# A nanobody against a bacterial transposase, step by step

The starting design is a 125-residue nanobody that sits with all three CDR loops against a bacterial transposase, or possibly one domain of it. Nothing here was measured: every structure and outcome is a computed prediction.

Target sequence: MTDLGILQEIIEDEFLDIVKNILKPSEEKLRVVLNDKSFIDIRLSQKVKNRFDFHWERRHINGTIFRYDNFPDIRFKHLKSFPEHFHYQKDNKVIEAKFRKSPKQGFKDFMNFVRSYLKKEK

Starting nanobody: QVQLQESGGGLVQPGGSLRLSCAASGLTFRFYSMGWFRQAPGKEREFVAMIGTSKRRTDYADSVKGRFTISRDNGKNTVYLQMDSLKPEDTAVYYCAATQIVTPSLREPEFYDSWGQGTQVTVSS

Predicted complex (target, then binder):
């Protein structure tokens, strides 16, 4: 079963190039502070198997957010990826998620998206 | 309260080997990076090795690379330092340290907020 420890190991193994620090505010949450001073909040449910939320917070930098999560919100039932969905730049702009559905693989895909996005902005 | 207890120090001849252990309690061990530092008389505490929360993430001071191996056993809340091909210049008190900070480099003592009492390693003919 994927837990926050496994996701932190992935960050240490594959993504330290964009990471400034990792904080653990609670048993269900990691906060990954990135080099550009944005952060990613990672949540894994301890109650619902495979329930996750990966939120990239950039509002203090450029007014945007990105979030990959699988809360089964009926408003997004029309998306082919349901229950998985992707909030793109704004909380209310929800599109089909193109990331893998498992927490571990989906996390890697999301982190690769973040890295690529940061590179395009340079 | 985090507690760290080193063991395994002693007297050994040049070229010999020792294995240090550091048992940790009062923490969720798998979320801590662990380090070994050493201090010879009259000198500043210096970095020896570290291991991340990922056991694959290791770093070594140049002076010990190839001779020392750091490892961890999360089931036993223990970090180890295998020291091979020991030299007189390795003589020091060895300290185990722990941190929740995750940064690209953890070589500075200031990153570590928990420390053991130390164990003496003496390499002498």
């Amino acid at each position: 079963m994927t837990d926050l420890g496994i996701l932190q190991e992935i960050i240490e193994d594959e993504f330290l190039d964009i990471v400034k620090n990792i904080l653990k505010p609670s048993e269900e949450k990691l906060r990954v502070v990135l080099n550009d001073k944005s952060f990613i909040d990672i949540r894994l449910s301890q109650k619902v198997k495979n329930r996750f939320d990966f939120h990239w917070e950039r509002r203090h930098i450029n007014g945007t957010i990105f979030r990959y999560d699988n809360f089964p919100d009926i408003r997004f039932k029309h998306l082919k990826s349901f229950p998985e969905h992707f909030h793109y730049q704004k909380d209310n702009k929800v599109i089909e998620a193109k990331f893998r559905k498992s927490p571990k693989q989906g996390f890697k895909d999301f982190m690769n998206f973040v890295r690529s996005y940061l590179k395009k902005e340079k | 309260q985090v507690q760290l207890q080193e063991s395994g120090g002693g007297l050994v001849q040049p070229g010999g080997s020792l294995r240090l252990s550091c048992a940790a309690s009062g923490l969720t061990f798998r979320f801590y990076s662990m380090g070994w530092f050493r201090q010879a008389p009259g000198k500043e505490r210096e970095f020896v090795a570290m291991i991340g929360t990922s056991k694959r993430r290791t770093d070594y001071a140049d002076s010990v690379k190839g001779r020392f191996t750091i490892s961890r056993d999360n089931g036993k809340n223990t970090v180890y330092l295998q020291m091979d091909s020991l030299k007189p210049e390795d003589t020091a008190v060895y300290y185990c340290a722990a941190t929740q900070i995750v940064t690209p480099s953890l070589r500075e003592p200031e990153f570590y907020d928990s420390w053991g009492q130390g164990t003496q390693v003496t390499v002498s003919s």

Numbering runs sequentially along each chain, not by an antibody scheme. In CDR1, R30 forms a salt bridge with the target's D3, and F31 rests on its L4, G5 and K24. CDR2 faces an acidic helix, where T53 and S54 hydrogen-bond to the target's E12, S54 also bonds to its D13, R56 pairs with its E9 and D13, and R57 lies against its E12 and L16. In CDR3, V102 meets the target's E12 and I22.

Each step changes the parent sequence, meaning the best nanobody so far, and is judged against it.

## 1. T99A

T99, in CDR3, has no steady contact with the target. Which way does predicted binding move with alanine there?

Upward, and T99A is carried forward. A99 makes no steady contact either, but T53 gains a hydrogen bond to the target's Q8, I101 settles against its N21, and V102 forms a backbone-to-backbone hydrogen bond with its I22. The smaller residue may let the loops seat better.

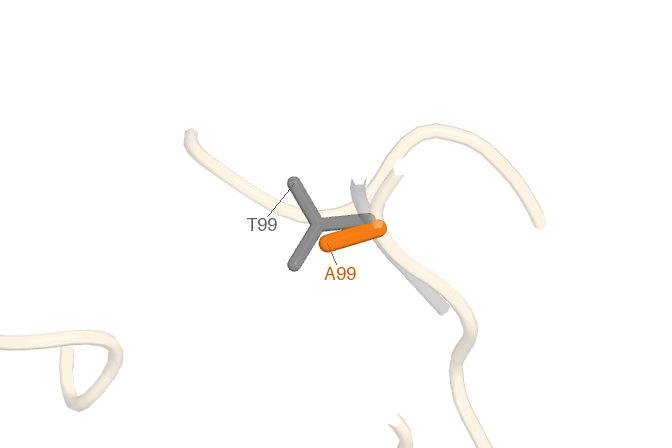
T99A, with no target residue near enough to draw; close-ups show the old side chain in gray, the new in orange and target residues in blue. Only one of the repeated predictions is pictured each time, with dashes for its possible hydrogen bonds; the description keeps to bonds found in a majority of the models.

## 2. S54N

S54, in CDR2, touches the target's E9 and E12, with a backbone hydrogen bond to E12 and another bond to D13. Is the asparagine variant predicted to bind worse than the parent sequence?

Yes, far worse, and it is dropped. No reliable binding arrangement emerges, so there are no new contacts to inspect. Asparagine may be too large for this spot.

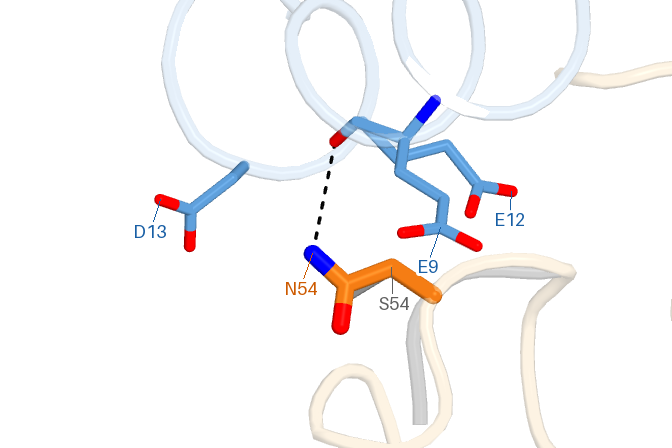
S54N with the target's E9, E12 and D13.

## 3. T53S

T53, in CDR2, hydrogen-bonds to the target's Q8 and E12. With serine there, is the nanobody expected to attach better?

Yes, and T53S joins the parent sequence. Serine keeps those bonds. R30 gains contact with the target's G5 and a salt bridge to its E9, and F31 a backbone hydrogen bond to its Q8. S54 loses its backbone bond to the target's E12, and T103 its contact with N21. Shedding a methyl group while keeping the hydroxyl plausibly eases the fit.

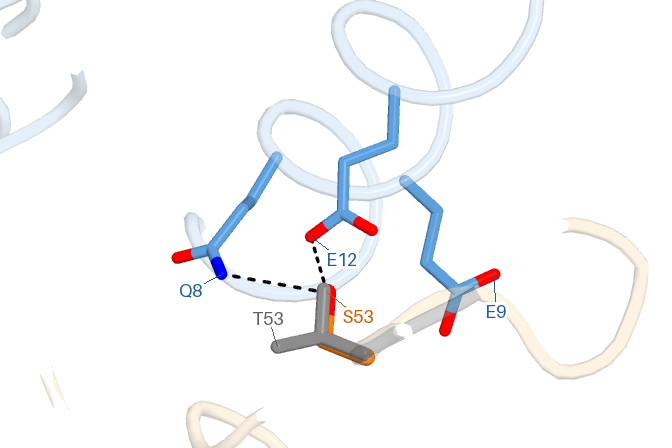
T53S with the target's Q8, E9 and E12.

## 4. S54Y

S54 now touches the target's E9 and hydrogen-bonds to its D13. Does tyrosine improve the modelled fit?

No, predicted binding worsens greatly, and the parent sequence stays. The variant has no dependable placement on the target. Tyrosine retains a hydroxyl, but at the end of a ring that probably cannot fit against the helix.

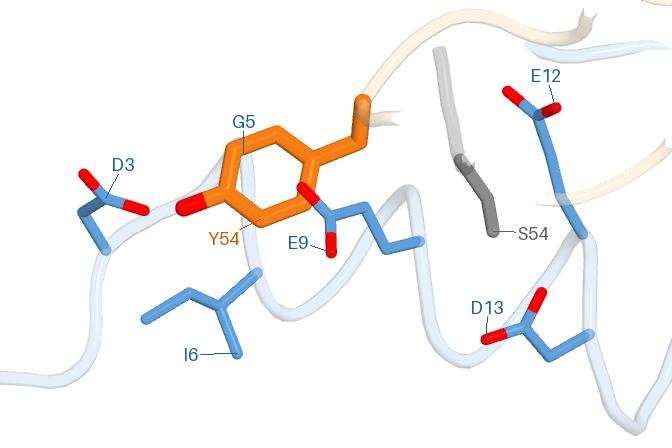
S54Y laid onto the earlier design's pose, with the target's D3, G5, I6, E9, E12 and D13.

## 5. T103G

T103, in CDR3, only grazes the target's K20 and N21. Is glycine predicted to help, hurt or be neutral?

It hurts and is not kept. G103 grazes the same residues. S54 regains its contact and backbone bond with the target's E12, but R57 loses its contact and salt bridge there. The local contacts do not explain the decline, though glycine may loosen the loop.

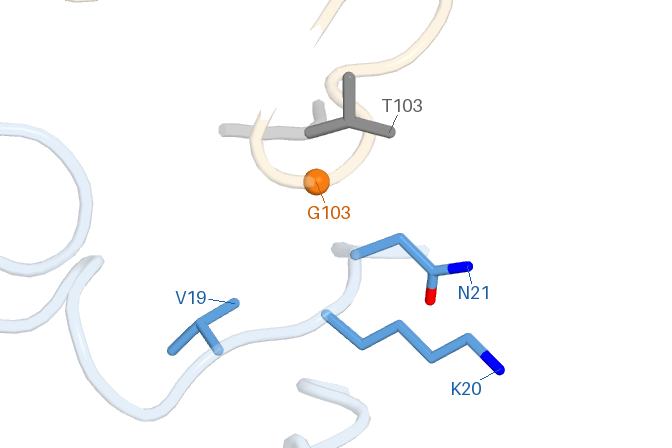
T103G with the target's V19, K20 and N21.

## 6. V102P+P104L

In CDR3, V102 lies against the target's E12 and I22 and bonds to the I22 backbone, while P104 brushes its L16, V19 and K20. Assume both changes are made: is binding predicted to drop?

Yes, steeply, so neither is kept. P102 touches only the target's I22, and L104 meets its L16. S53 loses hydrogen bonds to the target's Q8 and E12, and R56 its bridge to E9, although S54 regains its backbone bond. Proline has no backbone NH to donate, which may matter beside a strand, but the two changes cannot be judged separately.

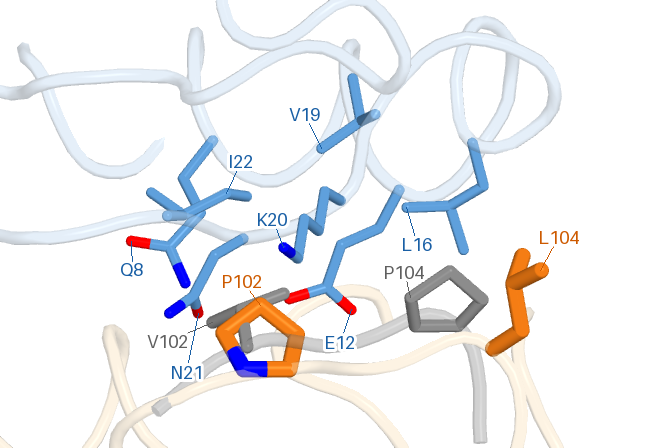
V102P+P104L with the target's Q8, E12, L16, V19, K20, N21 and I22.

## 7. T28D+S33A

Neither T28 nor S33, both in CDR1, touches the target steadily. In which direction does this pair move predicted binding?

Sharply upward, and both enter the parent sequence. A33 makes no steady contact, and D28 sits near the target's E27, normally an unfavorable pairing of like charges. S54 recovers its backbone bond to the target's E12, and T103 its contact with N21. These contacts hardly explain so large a gain, and neither change can be credited alone.

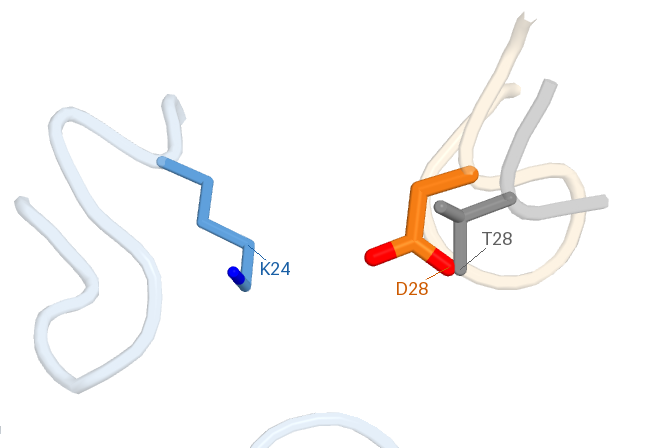
T28D with the target's K24.

## 8. T103P+P104L

In CDR3, T103 now rests on the target's N21, and P104 on its K20. Is this variant expected to bind worse than the parent sequence?

Yes, much worse, and it is discarded. L104 reaches the target's L16 and bonds backbone to backbone with its K20, but P103 only skims K20 and N21, and V102 loses its packing on the target's E12 and I22. Moving the proline probably reshapes the loop. P104L has now appeared in two unfavorable pairs, but never by itself.

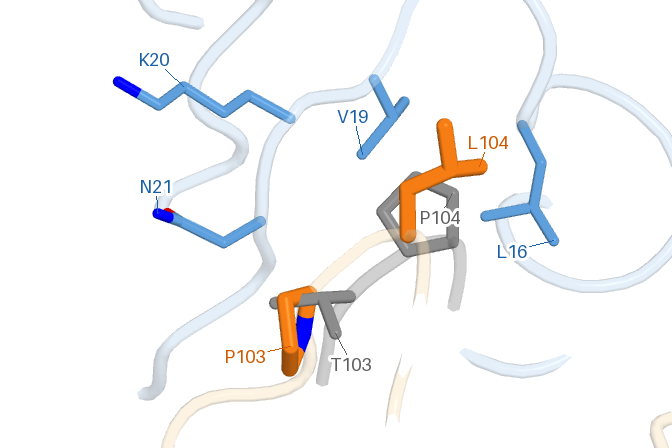
T103P+P104L with the target's L16, V19, K20 and N21.

## 9. I101D

I101, in CDR3, leans on the target's N21. With aspartate in its place, is the nanobody predicted to attach better?

No, far less well, and isoleucine stays. No trustworthy pose is found. Trading a nonpolar side chain for a negative one near an acidic surface probably costs packing and adds repulsion.

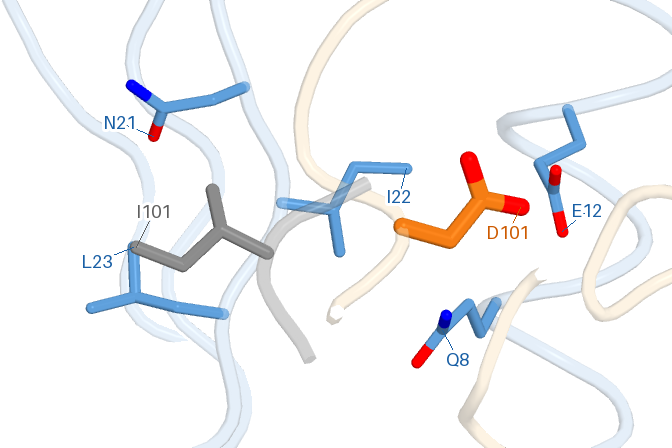
I101D laid onto the earlier design's pose, with the target's Q8, E12, N21, I22 and L23.

## 10. G52R

G52, in CDR2, has only glancing contact with the target's E12. Does arginine improve complementarity in the model?

No, predicted binding worsens markedly, and the change is set aside. R52 lies against the target's E12 and L16 without forming a salt bridge. S53 touches the target's Q8 but loses hydrogen bonds to Q8 and E12, and R56 loses its bridge to E9. The added bulk seems to disturb CDR2 despite the suitable charge.

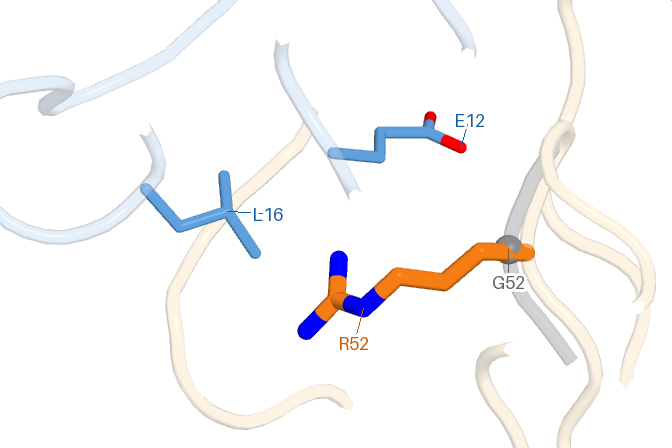
G52R with the target's E12 and L16.

## 11. V102R

V102 packs against the target's E12 and I22 and shares a backbone hydrogen bond with I22. Would you rate arginine as helpful, harmful or neutral for predicted binding?

About neutral, so the parent sequence stands. R102 gives up valine's contacts and lies on the target's N21, which I101 and T103 leave. Meanwhile I101 meets the target's E12, F31 its Q8 and R56 its D13. The new packing, perhaps aided by positive charge near an acidic surface, may offset the losses.

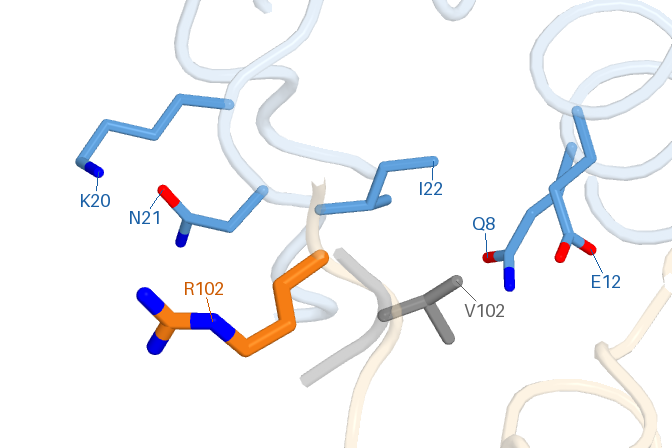
V102R with the target's Q8, E12, K20, N21 and I22.

## 12. G52N

G52 still just grazes the target's E12. Suppose it becomes asparagine: is binding predicted to fall?

Yes, a long way, and glycine remains. N52 adds no real contact, while R57 loses its packing and salt bridge with the target's E12, and V102 its backbone bond to I22. Together with G52R, this suggests that the loop needs glycine's small size or backbone freedom.

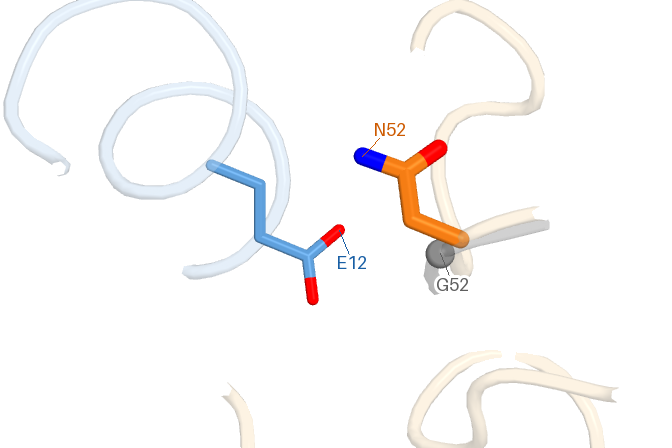
G52N with the target's E12.

## 13. S54N

This change returns on the current parent sequence, where S54 touches the target's E9 and E12, bonds through backbone to E12 and hydrogen-bonds to D13. Which way does predicted binding go?

Far downward again, so serine stays. This time there is a pose to read. N54 keeps the contacts with the target's E9 and E12 and adds a bond to the E9 backbone, but the D13 bond disappears, as does R56's bridge to E9. The longer side chain seems unable to reproduce serine's geometry.

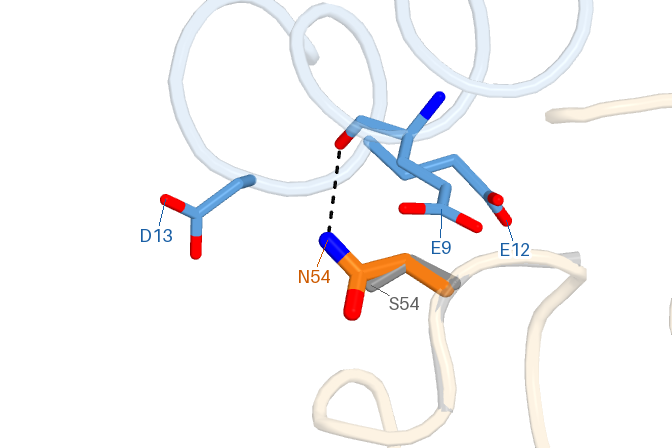
S54N with the target's E9, E12 and D13.

## 14. F31I

F31, in CDR1, nestles among the target's L4, G5, K24 and L30 and makes a backbone hydrogen bond to its Q8. Is the isoleucine variant a worse binder in the prediction?

Yes, by a wide margin, and it is not retained. I31 keeps the bond and touches the target's Q8 and K24, but no longer reaches L4, G5 or L30. S54 also loses its backbone bond to the target's E12. Being nonpolar is apparently not enough without the ring's breadth.

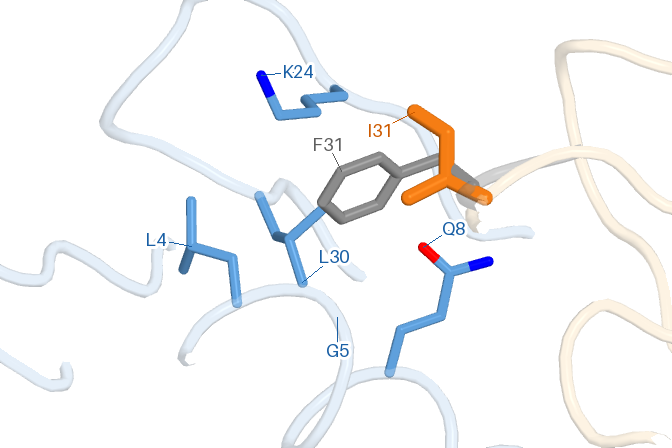
F31I with the target's L4, G5, Q8, K24 and L30.

## 15. V102A

V102 still meets the target's E12 and I22 and bonds to the I22 backbone. Is the nanobody expected to attach better with alanine?

No, much less well, so valine is kept. A102 touches the same residues, but the backbone bond goes, as does T103's contact with the target's N21. V102R lost that bond too without a net cost, so the likelier distinction is that alanine brings less surface and no compensating contacts.

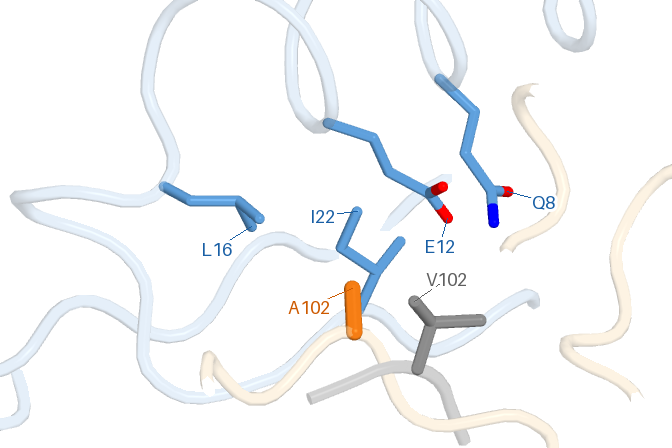
V102A with the target's Q8, E12, L16 and I22.

## 16. F31E

F31 covers the target's L4, G5, K24 and L30 and bonds through backbone to its Q8. Does glutamate improve the computed fit?

No, predicted binding worsens severely, and the change is dropped. No credible pose emerges. Glutamate could in principle pair with the target's K24, but losing the ring and placing a charge among leucines probably costs far more.

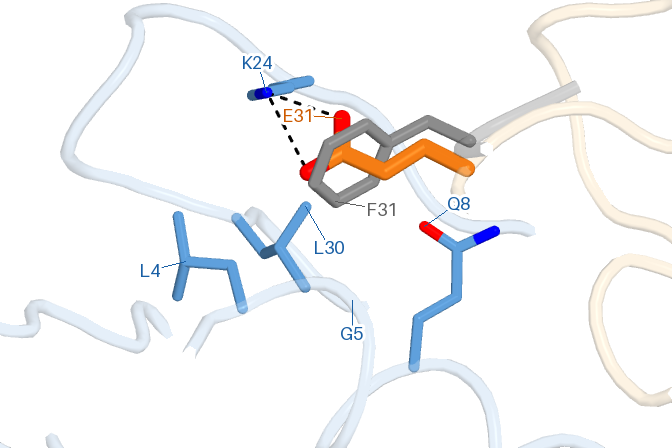
F31E with the target's L4, G5, Q8, K24 and L30.

## 17. S54T

S54 lies against the target's E9 and E12 and hydrogen-bonds to its E12 and D13. Is threonine predicted to help, hurt or make no difference?

It hurts greatly, leaving the parent sequence unchanged. T54 keeps the contacts with the target's E9 and E12 but loses the D13 bond. F31 gains contact with the target's Q8, while V102 loses its bond to I22 and T103 leaves N21. As asparagine and tyrosine suggested, there seems to be no room for more than serine.

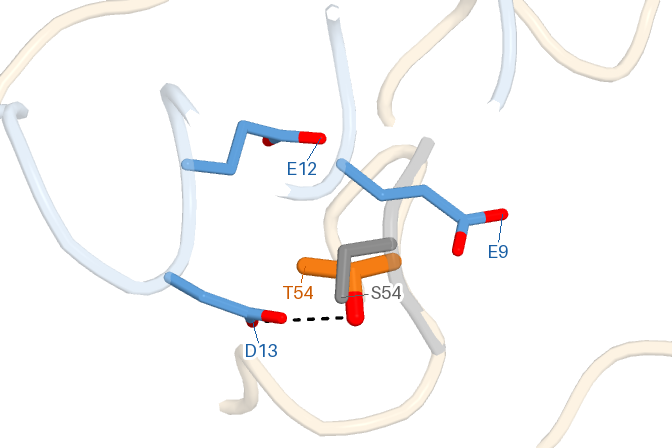
S54T with the target's E9, E12 and D13.

## What this target wants from a binder

The best design carries T28D+S33A+T53S+T99A. Its interface is confidently modelled, and it is predicted to bind far better than the start.

Final nanobody: QVQLQESGGGLVQPGGSLRLSCAASGLDFRFYAMGWFRQAPGKEREFVAMIGSSKRRTDYADSVKGRFTISRDNGKNTVYLQMDSLKPEDTAVYYCAAAQIVTPSLREPEFYDSWGQGTQVTVSS

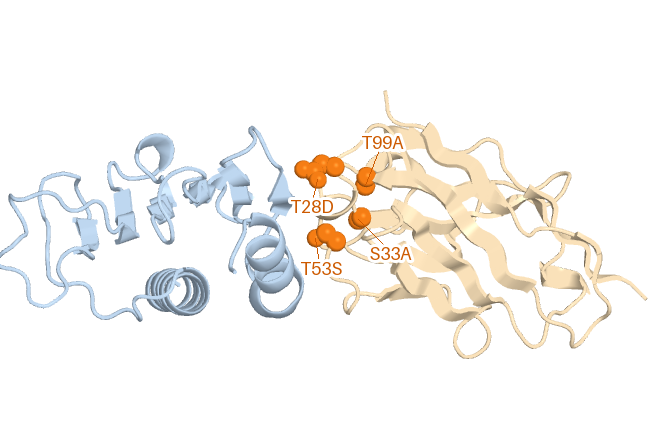
The final complex, with the target in pale blue, the nanobody in pale orange and side chains that differ from the start as orange spheres.

Against the target's acidic helix, the predictions favor a compact CDR2: glycine at 52 and serines at 53 and 54, which hydrogen-bond to the target's Q8, E12 and D13. The nanobody's R30, R56 and R57 supply salt bridges to the target's D3, E9, D13 and E12, though none of these arginines was varied.

On the target's patch around L4 and L30, the predictions favor a broad aromatic ring at nanobody position 31. Along the target's K20 to I22 strand, they favor keeping I101, V102, T103 and P104, with arginine tolerated at 102. Alanine at 99 and the T28D+S33A pair are favored too, apparently for indirect reasons.

The predictions argue against enlarging nanobody positions 52 or 54, putting acidic residues at 31 or 101, trimming 31, 102 or 103, and the paired changes that relocate CDR3's proline.